Biochemist: Which surface of the target does this minibinder cover?

Structural biologist: The target is a DUF2147 domain-containing protein from Hyphomicrobiales, and the binder's two helices lie across strands and loops that mix acidic and hydrophobic side chains. All structures and binding effects here come from a prediction model, not from experiments.

Biochemist: The target sequence is: MRRKQLTGWASPLAALVIAFAVQTPASASMDTDVVSGEIRFYECGDNCYLTILSADGEELTGLCAAPECQAWNEVAEMPARFVGRAVTVTIEMGEQTDAEGNVMGEFPAFTRISFDN

The starting binder, our first template, is: NEEIDEMVDEYFDEQFERALRRLRRSNGFLSARAEREFERRFEIMRRNAAPRLRRFLRFRARRRQ

Predicted starting complex, target first:
Amino acid sequence: MRRKQLTGWASPLAALVIAFAVQTPASASMDTDVVSGEIRFYECGDNCYLTILSADGEELTGLCAAPECQAWNEVAEMPARFVGRAVTVTIEMGEQTDAEGNVMGEFPAFTRISFDN
Amino acid sequence: NEEIDEMVDEYFDEQFERALRRLRRSNGFLSARAEREFERRFEIMRRNAAPRLRRFLRFRARRRQ
Repeated sequence: MRRKQLTGWASPLAALVIAFAVQTPASASMDTDVVSGEIRFYECGDNCYLTILSADGEELTGLCAAPECQAWNEVAEMPARFVGRAVTVTIEMGEQTDAEGNVMGEFPAFTRISFDN
Repeated sequence: NEEIDEMVDEYFDEQFERALRRLRRSNGFLSARAEREFERRFEIMRRNAAPRLRRFLRFRARRRQ
């Protein structure tokens, strides 16, 4: 009865895999968001992150992956003069790594930072 | 809300599976100890990242209104 084995194995895993595989890799992850706000703070651990306060009042955190981040990431510090600066950021999916450089997963990233003033 | 919490949990569960597969491919072999250590590092990252992802998803949901 090989038909029973195929249907039994596929049902529990296929339902979860189909839903995530179709929705996660293509539609939601590939959308680009453009957001205006003010820089609140910057922090590093295994990765470096920037937090902005959006115009909607929500704090948004993303990997600091924009060209402007290079100097800050090298010394794990953003100069204080950038706190409170009005910015428009582009949000795409970036990679999180551990201290050894292994890719752990994807996370929202600020890939472009445009200073509005 | 409970829907966003479920999305976050499902997202990180999938990310862990992908990351572990990638690690096994890169090393060719991964001892049980190395897998446990990687899982521990992943859980630390997840604990820190989950609130941030939740806020991002809430922000995106509001923009659709």

What does R41W+A49F do?

Structural biologist: This variant is predicted to bind far more weakly, and the model cannot place it reliably. In the template's second helix, R41 forms a salt bridge with target D98 and A49 touches target F107. Lost charge or added bulk could be responsible.

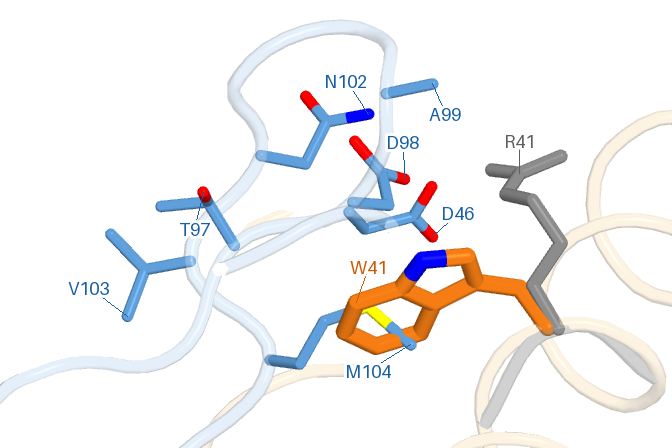
R41W laid onto the template's pose near target D98 and M104, with the old side chain gray, the new one orange and target residues blue. Only one of the repeated predictions is pictured each time, with dashes for its possible hydrogen bonds; some don't hold up in repeat predictions, and the text doesn't count them.

Biochemist: And Q15N+R52H?

Structural biologist: It ranks lower. N15, in the first helix, keeps glutamine's contact with target G105 and hydrogen bond to the E106 backbone. H52 gives up arginine's salt bridge to target E43, a plausible cost, although the pose also shifts.

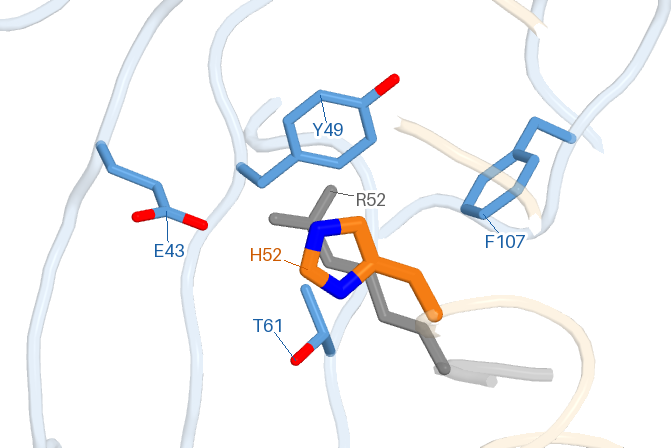
R52H with target E43, Y49, T61 and F107.

Biochemist: What about E10V+M45A?

Structural biologist: Predicted affinity is much lower, with no dependable pose. E10 has no steady target contact, whereas M45 rests against target Q96 and M104. Alanine may leave a gap there, but neither mutation is isolated.

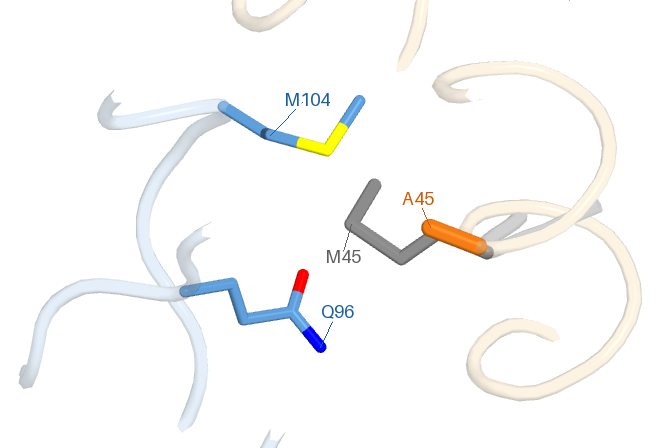
M45A with target Q96 and M104.

Biochemist: And E10V+F38Y?

Structural biologist: By the model it is far less likely to bind, and its placement is uncertain. F38 lies against target M104, where a hydroxyl may fit poorly. Both variants contain E10V, though, so that could also explain the drops.

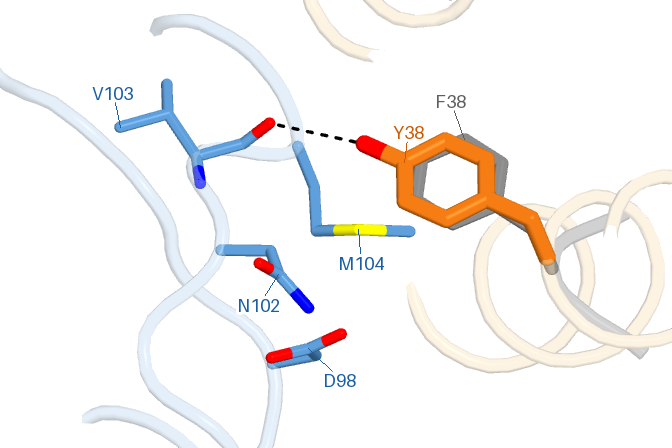
F38Y with target D98, N102, V103 and M104.

Biochemist: How does R22N+F59T fare?

Structural biologist: It ranks far lower, without a trustworthy pose. R22 hydrogen-bonds to the target's V103 backbone, and F59 covers target V35, D56, E58 and L60. The shorter replacements probably cannot reach as far.

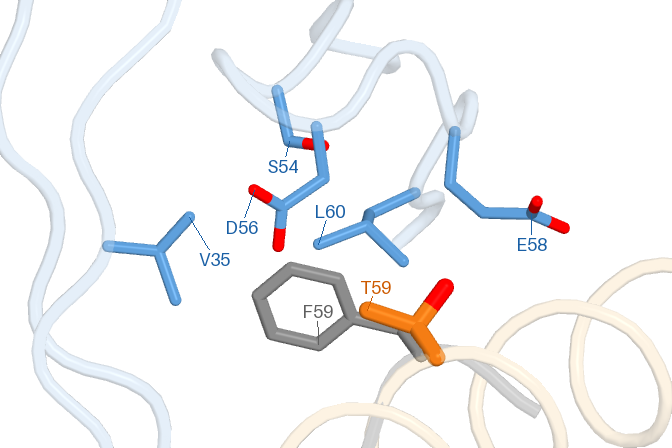
F59T laid onto the template's pose near target V35, D56, E58 and L60.

Biochemist: What about A49H?

Structural biologist: It is predicted to bind much more tightly and becomes the template. Histidine keeps alanine's contact with target F107, and also meets and hydrogen-bonds to the target's Y49. The pose shifts, and binder R52 leaves F107. The ring seems to fill space that a methyl group leaves empty.

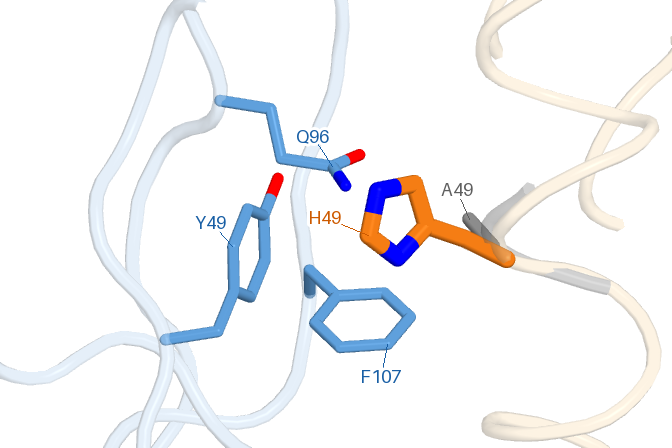
A49H with target Y49, Q96 and F107.

Biochemist: And F59Y on that template?

Structural biologist: Predicted affinity is about the same, so F59 stays. Tyrosine keeps target V35 and L60 but loses D56 and E58, suggesting that the hydrophobic contacts matter more.

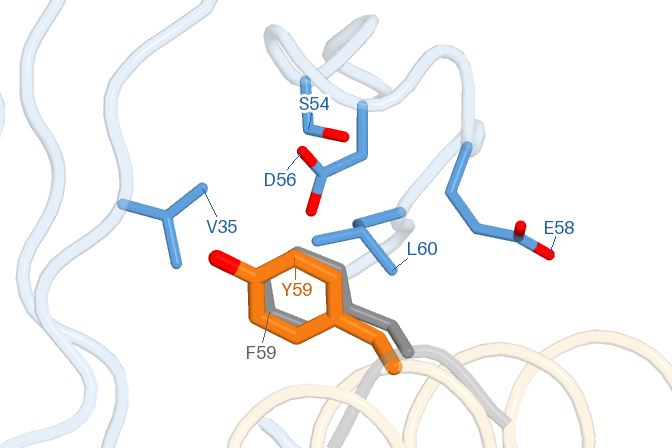
F59Y with target V35, D56, E58 and L60.

Biochemist: What does R52K do?

Structural biologist: The variant ranks lower. Lysine retains the salt bridge to target E43 and the contact with T61, and even adds F107, so the contacts don't explain the drop. Arginine's broad, flat charged group may simply fit better.

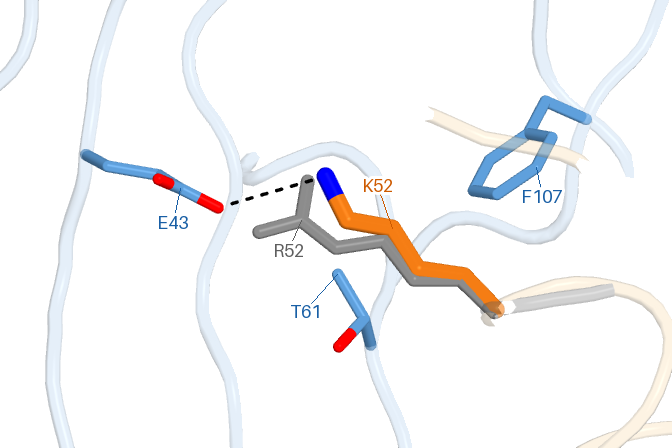
R52K, with the old binder laid onto the new pose, near target E43, T61 and F107.

Biochemist: And R47A?

Structural biologist: Its rank is essentially unchanged, and the template stands. Neither side chain contacts the target steadily, which fits a position outside the interface.

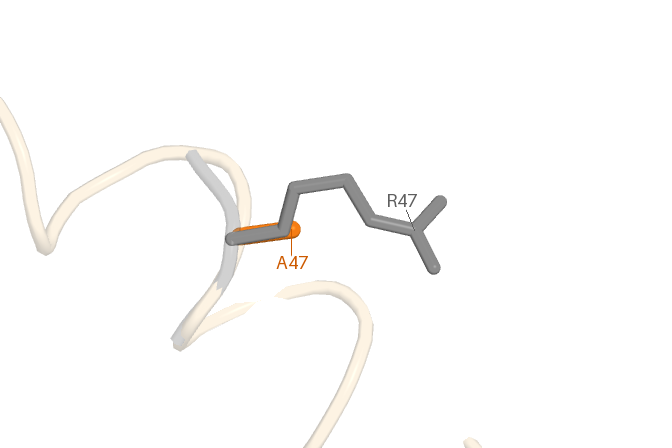
R47A, with no target residue close enough to draw.

Biochemist: How about Y11H+Q15N?

Structural biologist: Predicted affinity is higher, and both mutations enter the template. Both positions keep their hydrogen bonds to the target's E106 backbone, and H11 now also leans against that residue. Binder R22 and R41 gain salt bridges to target E95 and E100, respectively. The shorter side chains may let the helix settle differently, but I can't credit either alone.

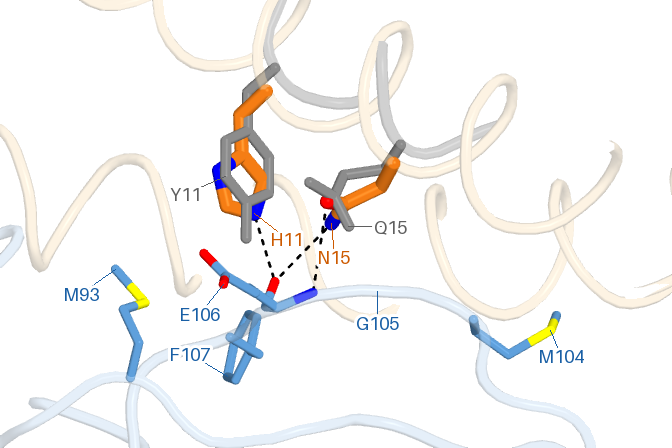
Y11H+Q15N with target M93, G105, E106 and F107.

Biochemist: Then N15T+R64Y?

Structural biologist: It is predicted to bind more weakly. T15 still touches target G105 but loses the hydrogen bond to E106, perhaps for lack of an amide. Near the binder's end, Y64 trades a salt bridge with target D31 for a hydrogen bond to D33. The bridges to E95 and E100 also disappear.

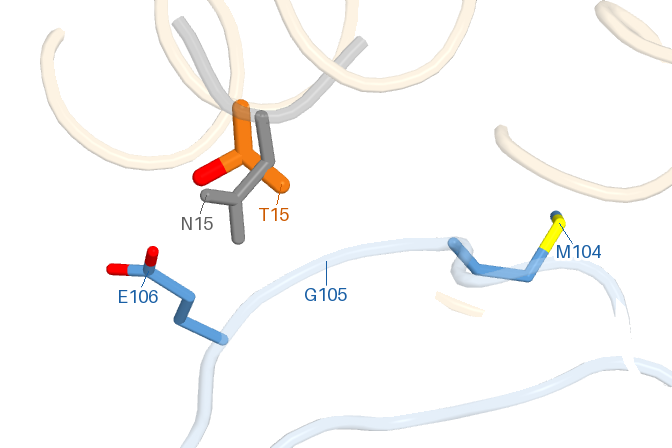
N15T with target M104, G105 and E106.

Biochemist: What does R63F do?

Structural biologist: It ranks about level with the template and isn't kept. Arginine pairs with target D33 and hydrogen-bonds to the V34 backbone, while phenylalanine touches D56 instead. That charge seems dispensable, or the new contact compensates.

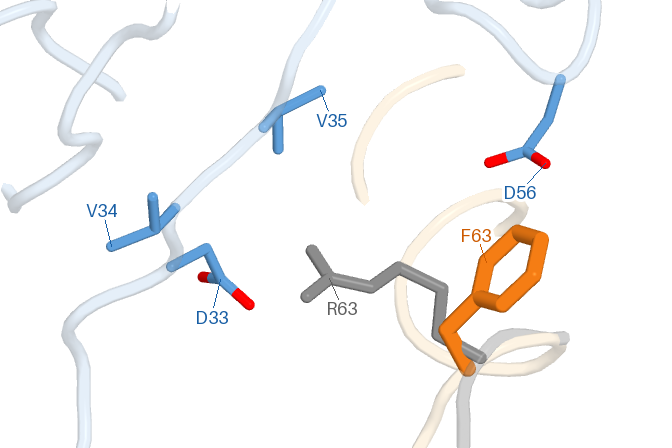
R63F with target D33, V34, V35 and D56.

Biochemist: And A19L+F42Y?

Structural biologist: The model makes it much less likely to bind. Both positions still touch target M104, and L19 reaches V103. However, binder N15 moves its hydrogen bond from the E106 backbone to M104's, and R22 loses target E95 and V103. Extra bulk around M104 may displace the first helix.

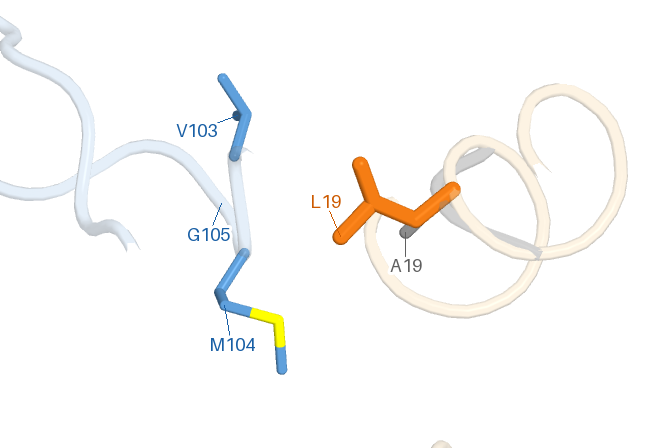
A19L, with the old binder laid onto the new pose, near target V103, M104 and G105.

Biochemist: What about H11W?

Structural biologist: Predicted affinity hardly changes, so H11 remains. Tryptophan preserves the interactions with target E106 and adds M93, which binder F56 now touches too. There is apparently room for a larger ring, but no clear reward.

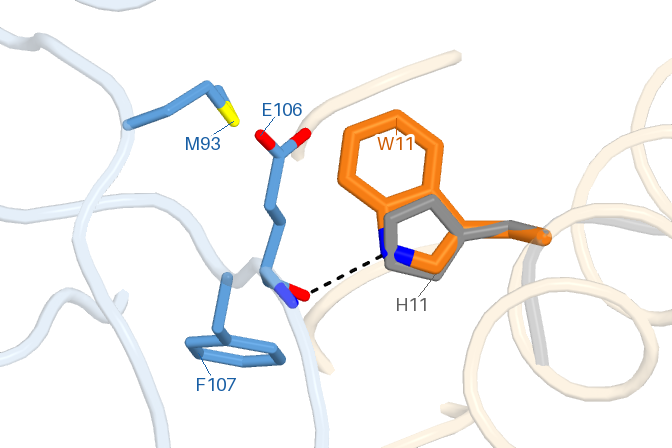
H11W, with the old binder laid onto the new pose, near target M93, E106 and F107.

Biochemist: And F12Y+F38L?

Structural biologist: This one ranks lower. F12 only grazes target Q96 and F107, and Y12 just F107. L38 still meets target M104, but binder A19, L23 and R41 lose M104, N102 and E100, respectively. Leucine may support this region less well, though F12Y could contribute.

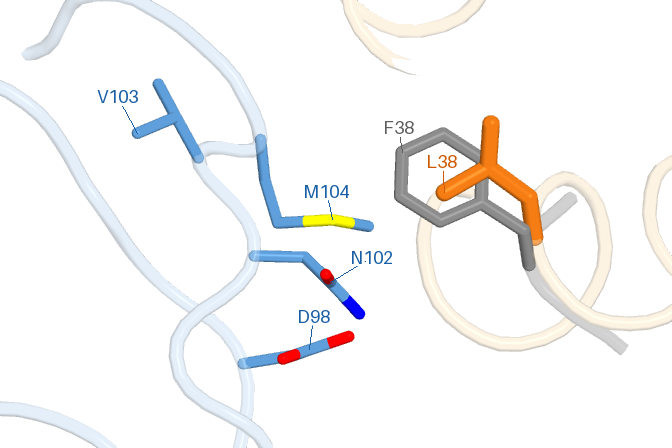
F38L with target D98, N102, V103 and M104.

Biochemist: How does H49Y fare?

Structural biologist: It is about as likely to bind, by the model, and histidine stays. Tyrosine contacts target Y49 and F107 without the hydrogen bond, suggesting that histidine's advantage over alanine comes mostly from its ring.

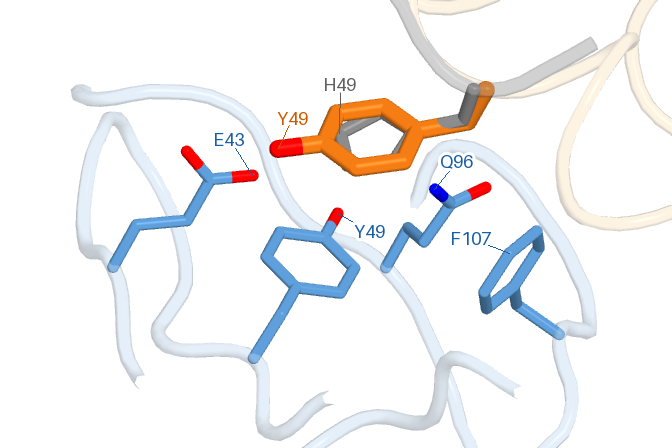
H49Y with target Y49, Q96 and F107.

Biochemist: And L53Y?

Structural biologist: The rank is much the same, and the template is unchanged. Either side chain sits against target P108. Salt bridges from binder R41 to target E100 and from R58 to E58 vanish without evident cost.

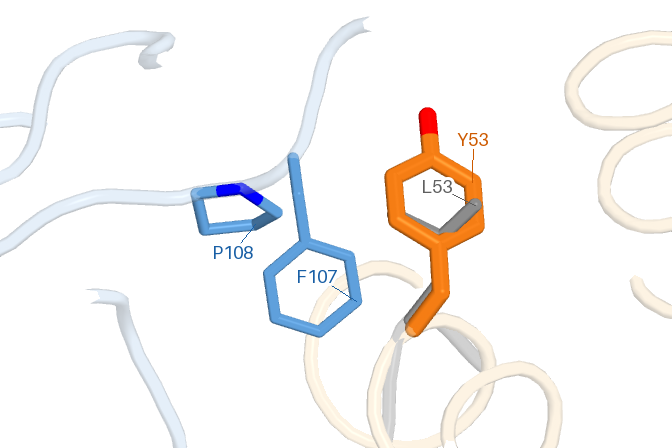
L53Y with target F107 and P108.

Biochemist: What about F38D+L53V?

Structural biologist: Predicted affinity is far lower. D38 loses target M104, and the shorter V53 touches F107 instead of P108. A carboxylate probably suits neither the methionine nor the nearby acidic loop, but either mutation could contribute.

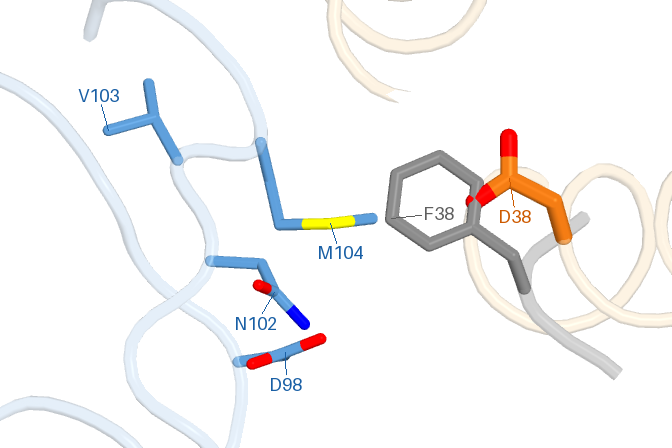
F38D with target D98, N102, V103 and M104.

Biochemist: Which design is best overall?

Structural biologist: The one carrying Y11H+Q15N+A49H, which ranks far above the start and has a confidently predicted interface.

Its sequence is: NEEIDEMVDEHFDENFERALRRLRRSNGFLSARAEREFERRFEIMRRNHAPRLRRFLRFRARRRQ

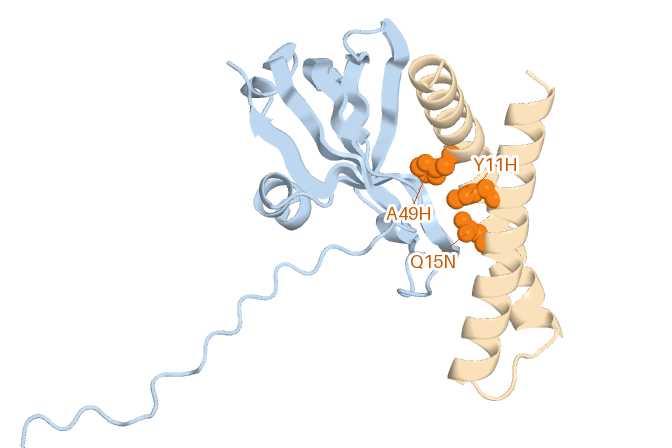
The final complex, with the target pale blue, the binder pale orange and side chains that differ from the start as orange spheres.

Biochemist: So what does this target want from a binder?

Structural biologist: The predictions favor a ring at binder position 49, histidine or tyrosine, against target Y49 and F107. They favor keeping A19, F38, F42 and M45 around target M104, although that evidence comes from paired mutations. The target's E106 backbone suits hydrogen-bonding partners, histidine or tryptophan at 11 and asparagine at 15.

Hydrophobic contacts continue with leucine or tyrosine at 53 against target P108, F56 against I91 and P108, and phenylalanine or tyrosine at 59 over V35 and L60. Binder arginines meet the surrounding acids, notably R52 at target E43, while those at 47 and 63 are individually replaceable.

The predictions argue against lysine at 52 and, less certainly, against histidine there, threonine at 15 or 59, and crowding, trimming or charging the side chains around target M104.